User: The target is a DUF4232 domain-containing protein from an unclassified Mycobacterium, possibly just one domain: MKANVVSKGVAIAGLLLMAACTSEDATAMSEPPPQPHSYGCADPAAGGLTALGATLVVDITPSDSGIQVRYDVVNDGAAPVYVVQLLTHPAFSTNYSPQNYLLTPGADGVVEVAKREYWPPASCQLPLYAAPPLPALSVRLDPGQRVSETFTVQRPFEVRNPYGADAVRQLPALPDPANRLRFCVGVAATATQVSGVPFPTDHEYHRFRRGDQRFLCSDPTEIG

The starting minibinder has 90 residues: MKVEKFDDHKKIINQNPILLYYFNPDEVSAYIAKKEEDTFLLFVEEDEEGFTIYAWDLKEKEFFMWARFAEKDEEKAVNEFVKLLEKKLQ

Predicted complex (target, then binder):
């Protein structure tokens, strides 16, 4: 059983803001420390319905249990593309599932729901965690192939971020009320196959670097 | 703290399920940092914004700390990380 994230995330939070500030030794440095972005540790996805030859089709529908997201990614290009499919639940589990998602403040007051690699901007200079988060896992789509998924976003909305309390504290608040939702999925042209525990073995899975990630994003949908 | 480049990191990652769980051995560089009884392996990943650095405690076989930097010079980022690491050890 994985230990609850609360102990690790909370323990790191108090230090982190001060460690970066205390590195300002004027006599030893040629450059000041990096400055935070205007939106703190947020890393909103930016993208349209196509990238790297892949196309996203999304249907977002309210349901009794929350908000249903149904999507397809189709490789309409001439080269393989790697599409994020599996995440772990950031707070509670190391188990990968296509039902897990990230939920963060998006651009323009939209709630972003995503399956992607999520890294805080480098301007988040504080040590955030004792351990790095688990990578997002992607599947390879050869030309003409597709992946289809359905999952449900639960209400009430709570931030789901792989970096825990320190990163959440540095994010802008979710919109209140949260009336607009957008779905994004990470894609890349290159990736590295993963194997061994704890990765699933039912398919060949890959991870890719955040810098190689591009985004497929739906237009915002009014939810309510 | 004494810090130097460490060239055997790929072997260490490939033989350690926890490290292989987090890293692609071909996409990280490494340094070793020593102070008294403490020895850390520092894994360094580069992206378009800078560097992410992870301290792995070799004795306890667990991560101790990690941080991101918007620095373009790897050695400068490692030096800043080591300052943070030294403060946490105090």
């Amino acid at each position: 059983m994985k230990a609850n994230v609360v102990s690790k995330g909370v323990a790191i939070a108090g230090l982190l803001l001060m460690a970066a500030c205390t590195s300002e030794d004027a006599t030893a440095m040629s450059e000041p420390p990096p400055q935070p972005h205007s939106y703190g540790c947020a890393d909103p996805a930016a993208g349209g319905l196509t990238a790297l030859g892949a196309t996203l089709v999304v249907d977002i529908t309210p349901s009794d249990s929350g908000i249903q997201v149904r999507y397809d990614v189709v490789n309409d290009g001439a080269a393989p593309v790697y599409v994020v499919q599996l995440l772990t639940h950031p707070a509670f589990s190391t188990n990968y599932s296509p039902q897990n998602y990230l939920l963060t403040p998006g651009a323009d007051g939209v709630v972003e729901v995503a399956k992607r690699e999520y890294w805080p901007p480098a301007s988040c200079q504080l040590p955030l965690y004792a351990a790095p988060p688990l990578p997002a896992l992607s599947v390879r789509l050869d030309p003409g192939q597709r992946v289809s998924e359905t999952f449900t976003v639960q209400r009430p909305f709570e931030v789901r971020n792989p970096y825990g309390a320190d990163a959440v504290r540095q994010l802008p608040a979710l919109p209140d009320p949260a009336n607009r939702l957008r779905f994004c999925v990470g894609v890349a042209a290159t990736a590295t196959q993963v194997s061994g525990v704890p990765f699933p073995t039912d398919h060949e899975y890959h991870r890719f670097r955040r810098g190689d990630q591009r985004f497929l994003c739906s237009d915002p949908t009014e939810i309510g | 703290m004494k810090v130097e480049k460490f060239d055997d990191h790929k072997k260490i990652i490939n033989q350690n399920p926890i490290l292989l769980y987090y890293f692609n051995p071909d996409e990280v560089s490494a340094y070793i940092a020593k102070k008294e009884e403490d020895t850390f392996l520092l894994f360094v990943e580069e992206d378009e914004e800078g560097f992410t650095i992870y301290a792995w405690d070799l004795k306890e076989k667990e991560f101790f700390m990690w941080a991101r930097f918007a620095e373009k010079d790897e050695e400068k980022a490692v030096n800043e990380f080591v300052k943070l690491l030294e403060k946490k050890l105090q």

What is the site like?

Expert: It is mostly loops. A proline-rich target stretch from W119 to P135 offers nonpolar side chains and backbone groups, joined by T192, V194 and the positively charged R207, R209 and R210. All structures and outcomes here are computed, not measured.

User: What happens with binder mutations Y to D at position 22, F to E at position 23 and E to D at position 48?

Expert: The start cannot be placed reliably on the target, so its contacts are unknown. This variant underperforms it in silico. Its placement is also uncertain, leaving the loss unexplained.

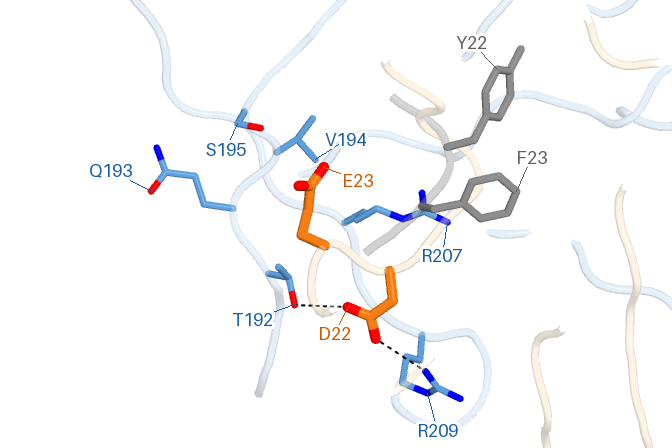
Y to D at position 22 and F to E at position 23 near target R207 and R209, with old side chains gray, new ones orange and target residues blue. Only one of the repeated predictions is pictured each time, with dashes for its possible hydrogen bonds; the description keeps to bonds found in a majority of the models.

User: And Y to L at position 22, F to L at position 23 and K to R at position 76?

Expert: Again the old contacts are unknown. Predicted affinity is about the same, no dependable pose emerges, and the start remains the running best.

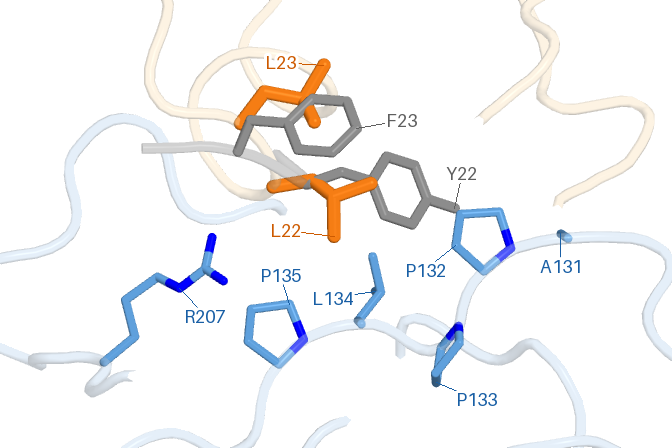
Y to L at position 22 and F to L at position 23, with target P132 and R207.

User: What about I to V at position 18, N to D at position 24 and A to T at position 67?

Expert: None has a known partner beforehand. The modelled interaction gets stronger, making this the running best. In the now credible pose, binder D24 hydrogen-bonds to target T192, binder T67 rests against target L128, and binder V18 has no consistent contact. Either new contact may help anchor it.

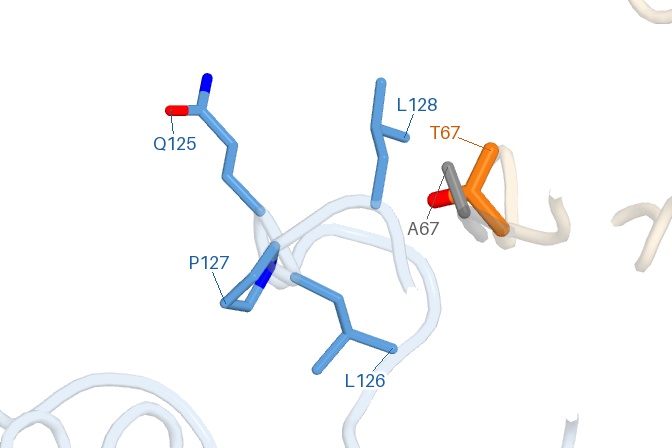
A to T at position 67, beside target P127 and L128.

User: How about Y to W at position 54 and F to L at position 63?

Expert: Both old rings lie against target P132. Predicted affinity is far lower, and the pose becomes uncertain. Aromatic faces suit proline, so enlarging one ring and removing the other may spoil that fit.

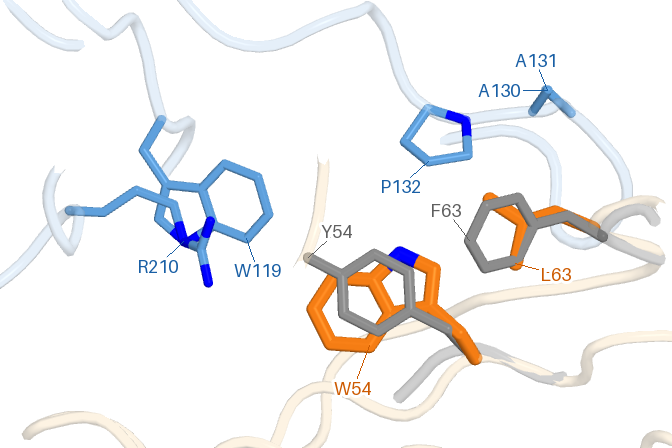
Y to W at position 54 and F to L at position 63, around target P132.

User: What follows from Y to N at position 22, E to K at position 27 and A to N at position 70?

Expert: Binder Y22 covers target P132 through P135 and hydrogen-bonds to P132 and R207. Binder E27 forms a salt bridge with target R209, and binder A70 touches target A122 and S123. The variant is inferior by the score and has no reliable pose. Lost ring packing or charge repulsion could be responsible.

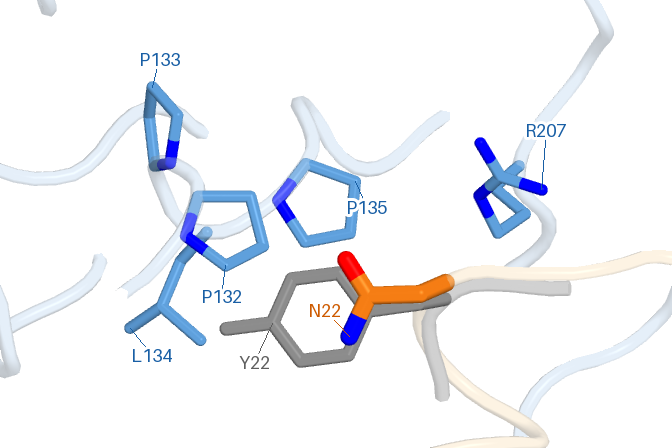
Y to N at position 22, alongside target P132 through P135.

User: And Y to F at position 21 with D to E at position 26?

Expert: Binder Y21 touches target L134, P135 and V194, while binder D26 has no regular partner. This pair outperforms the running best in silico and is carried forward. F21 additionally reaches target Y96, L137 and P198, and its backbone bonds to target R207. Binder K88 gains a hydrogen bond to target L128. With position 26 still uninvolved, dropping the hydroxyl probably suits this nonpolar patch.

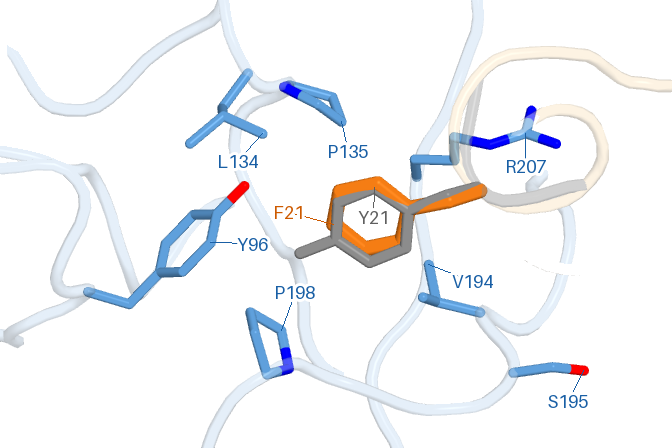
Y to F at position 21, among target Y96, L134, P135 and V194.

User: What about F to Y at position 23, E to Q at position 48 and R to Y at position 68?

Expert: Binder F23 bonds through its backbone to target R207, and binder E48 grazes target G211. Binder R68 contacts target W119 and A122 and hydrogen-bonds to the P120 and P121 backbone. The modelled interaction gets weaker. In a shifted pose, Q48 reaches target D212 and Y68 keeps W119, but the hydrogen bonds from positions 23, 24 and 68 disappear, plausibly outweighing the gains.

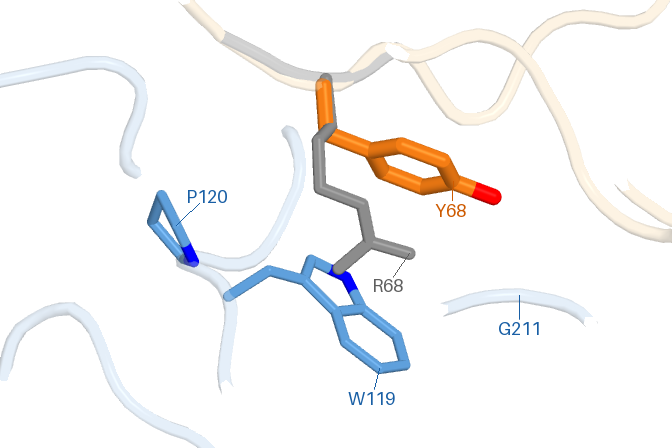
R to Y at position 68, near target W119 and P120.

User: How do F to V at position 63 and F to Y at position 64 fare?

Expert: Binder F63 sits against target P132, while binder F64 skims target Y129 and A130. The variant underperforms badly in silico, with no trustworthy pose. Losing the ring at 63 is again a likely cause.

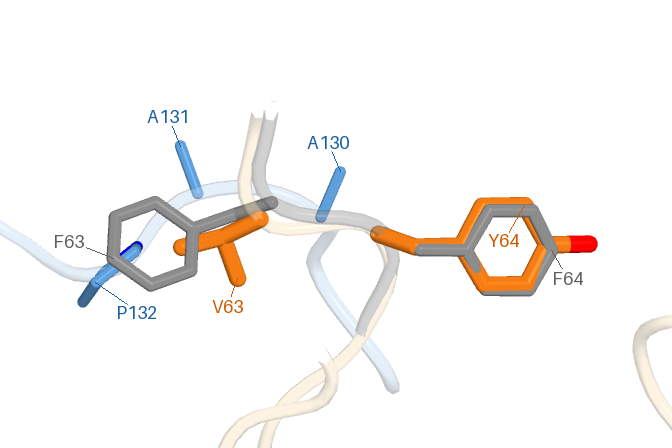
F to V at position 63 and F to Y at position 64, by target A130 through P132.

User: And F to N at position 63, F to Y at position 69 and L to I at position 84?

Expert: Besides the F63 contact with target P132, binder F69 brushes target A122 and binder L84 meets target L128. Predicted affinity is lower. The pose moves, Y69 stays peripheral and I84 retains L128. N63 loses P132, and binder F64 takes over that contact, apparently without fully compensating.

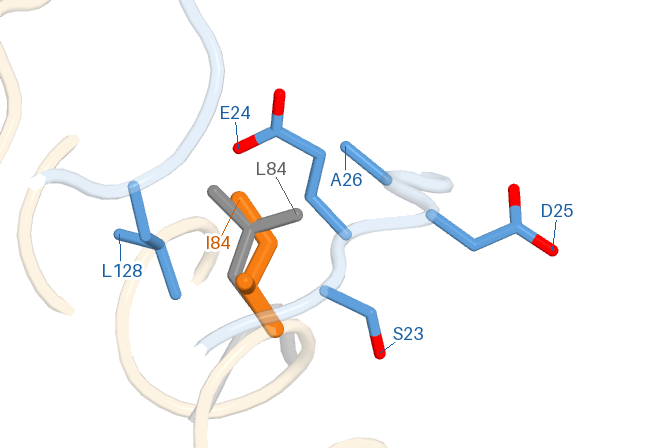
L to I at position 84, with target L128.

User: What comes of Y to H at position 22, F to Y at position 63 and F to D at position 64?

Expert: Binder Y22 touches target P132, L134 and P135, F63 shares P132, and F64 is marginal. The result is about level by the score, so the running best stays. H22 keeps only P132, Y63 covers target A131 and P132, and D64 remains marginal. Keeping rings against the proline may be enough.

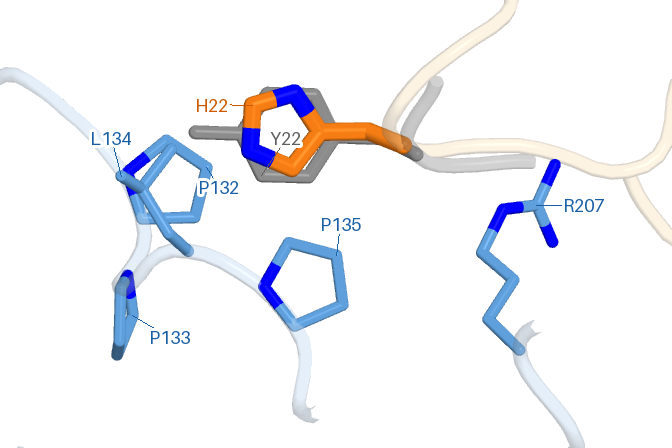
Y to H at position 22, facing target P132 through P135.

User: What about F to Q at position 23, M to I at position 65 and L to V at position 84?

Expert: Binder F23 has its backbone bond to target R207, and binder M65 and L84 contact target L128. This step is inferior by the score. Q23 and V84 keep their partners, while I65 trades L128 for a backbone bond with target A130, and binder K88 loses its hydrogen bond. Thinner packing around L128 might contribute.

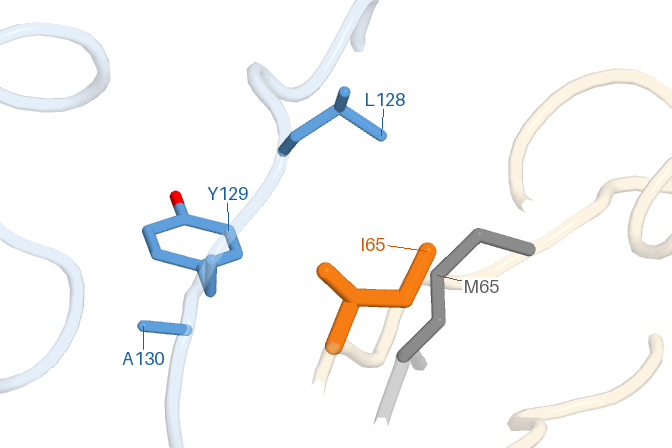
M to I at position 65, near target L128 through A130.

User: And E to R at position 49, R to L at position 68 and A to F at position 70?

Expert: Binder E49 hydrogen-bonds to target A122, which binder A70 grazes, and R68 engages target W119 through A122. Predicted affinity hardly changes, and the mutations are not kept. In a shifted pose, R49 and L68 contact W119, R49 bonds to its backbone, and F70 covers target P121 and A122. New packing may offset lost hydrogen bonds.

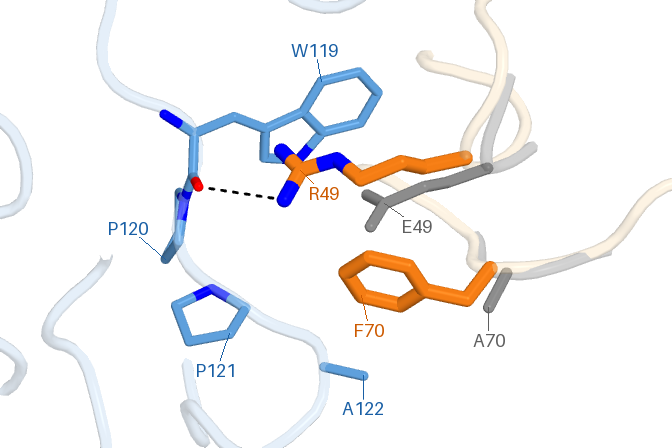
E to R at position 49 and A to F at position 70, along target W119 through A122.

User: How about E to D at position 27, I to L at position 53 and M to G at position 65?

Expert: Binder E27 pairs with target R209, binder I53 has no stable contact, and M65 touches target L128. The variant is superior by the score and becomes the running best. D27 rests against R209, L53 stays uninvolved, and G65 bonds backbone to backbone with target A130. Binder T67 swaps L128 packing for a bond to target P127, and R68 reaches target L126. Isoleucine also makes the A130 bond, so that alone seems insufficient; glycine may let the strand settle closer.

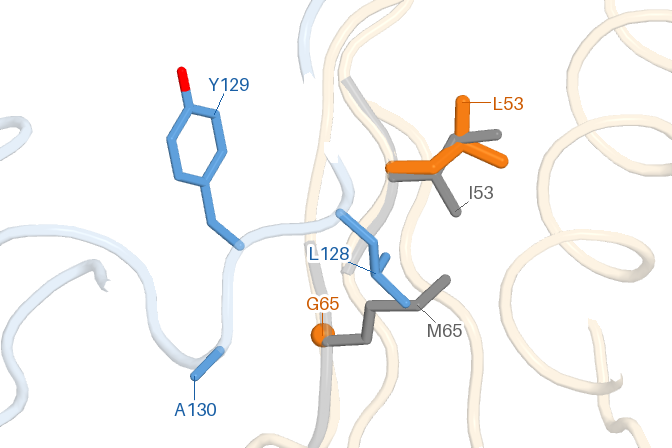
M to G at position 65 and I to L at position 53, with target L128 through A130.

User: What happens with L to A at position 20, V to W at position 28 and W to M at position 66?

Expert: Binder L20 bonds through its backbone to target R207, and binder V28 lacks a steady partner. Binder W66 contacts target Y129, A131, P132, P133 and Y163. Predicted affinity is higher, and all three mutations are kept. A20 preserves its bond, W28 makes no lasting contact, and M66 retains Y129, P132 and Y163, including backbone pairing with Y129. These contacts do not explain the gain.

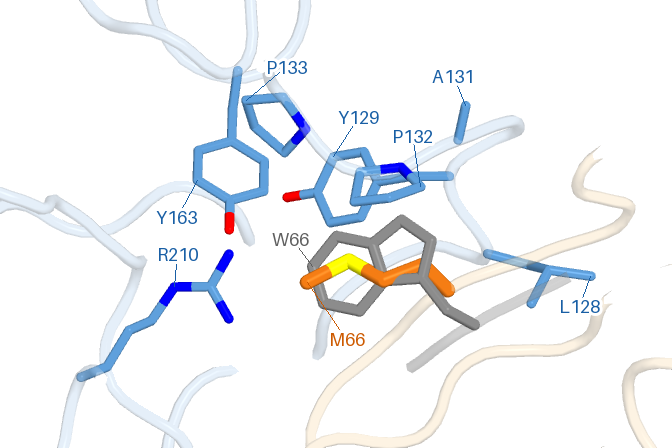
W to M at position 66, among target Y129, P132 and Y163.

User: And E to D at position 45, F to A at position 63 and K to M at position 88?

Expert: Binder E45 forms a salt bridge with target R209 and bonds to the R210 backbone. F63 covers target A131 and P132, and K88 lies against target L128. The modelled interaction gets much weaker, leaving no reliable pose. Ring loss at 63 fits the earlier pattern, though the shorter acid may also matter.

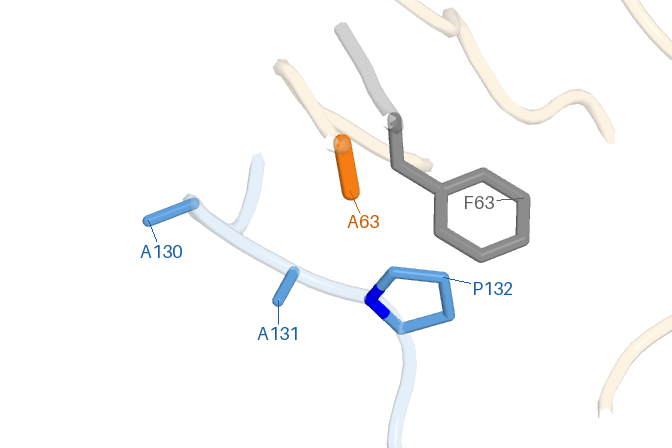
F to A at position 63, opposite target A131 and P132.

User: What about F to V at position 21, R to Y at position 68 and F to Y at position 81?

Expert: Binder F21 nestles among target Y96, L134, P135, V194, V197 and P198. R68 engages target W119, P120, A122 and L126, and binder F81 touches target L128. This variant is far inferior by the score and cannot be placed confidently. Valine probably underfills the patch, but any of the three could contribute.

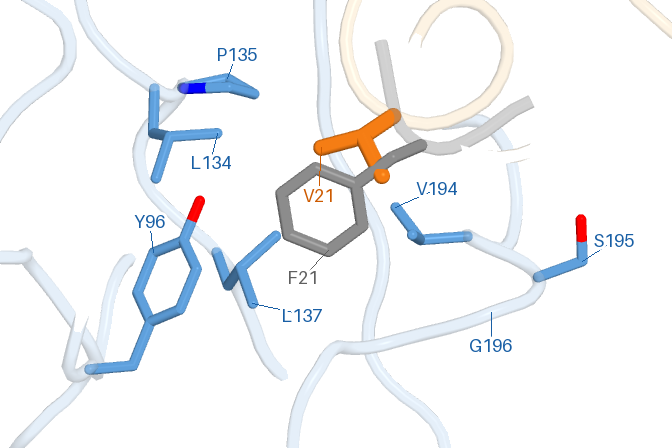
F to V at position 21, near target Y96, L134 and V194.

User: How do F to N at position 21 and E to Q at position 45 compare?

Expert: F21 fills that nonpolar patch, and E45 pairs with target R209. Predicted affinity is much lower. N21 packs only against target V194, though it hydrogen-bonds to target S195 and R207, and Q45 scarcely reaches R209. New salt bridges elsewhere apparently cannot replace the lost packing and charge pair.

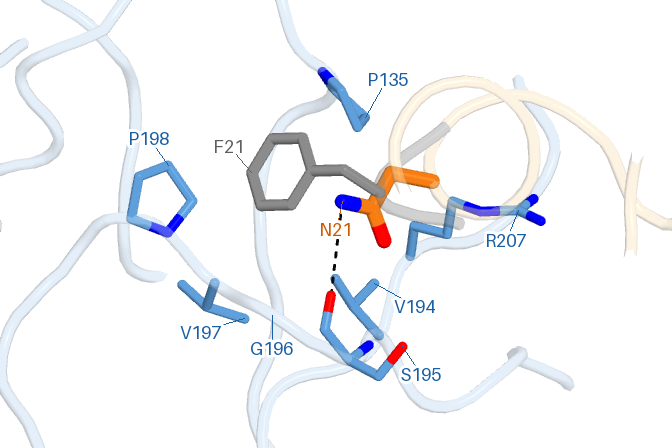
F to N at position 21, beside target V194, S195 and R207.

User: And D to S at position 24, E to D at position 46 and T to W at position 67?

Expert: Binder D24 bonds to target T192, binder E46 grazes target R209, and T67 bonds to the target P127 backbone while touching L128. The variant underperforms by a wide margin in silico. S24 keeps T192, D46 gains a salt bridge with R209, and W67 spreads over target Q125 through L128 without the hydrogen bond. The pose shifts, suggesting that tryptophan's bulk displaces the strand.

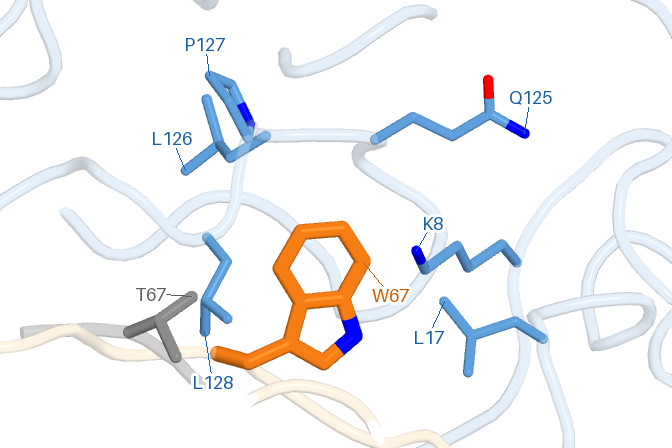
T to W at position 67, along target Q125 through L128.

User: Which design is best overall?

Expert: It combines steps 3, 6, 13 and 14, has a confidently modelled interface, and far outperforms the start in silico: MKVEKFDDHKKIINQNPVLAFYFDPEDWSAYIAKKEEDTFLLFVEEDEEGFTLYAWDLKEKEFFGMTRFAEKDEEKAVNEFVKLLEKKLQ

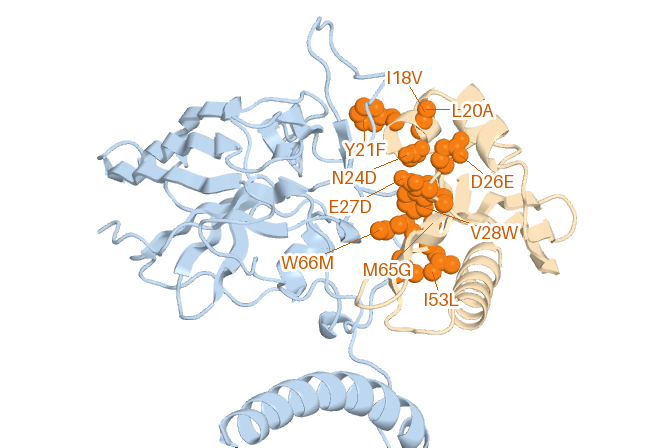
The final complex, with the target pale blue, the binder pale orange and side chains that differ from the start as orange spheres.

User: What does this target want from a binder?

Expert: The predictions favor rings on its nonpolar loops: phenylalanine at binder position 21 against target L134, P135 and V194, and aromatics at binder positions 22, 54 and 63 around target P132. They also favor a close-fitting binder strand, with glycine at 65, methionine at 66, a small hydrogen-bonding threonine at 67 and arginine at 68. Binder F81, L85 and K88 pack around target L128. On the polar side, glutamate at binder position 45 meets target R209, binder D24 bonds to target T192, and the binder backbone from 20 to 23 holds target R207.

Because the mutations come in groups, single-position preferences are inferences. With that caution, the predictions favor avoiding small or polar residues at 21, nonaromatic ones at 63, bulk at 67, tyrosine at 68, and a shortened or neutralized acid at 45.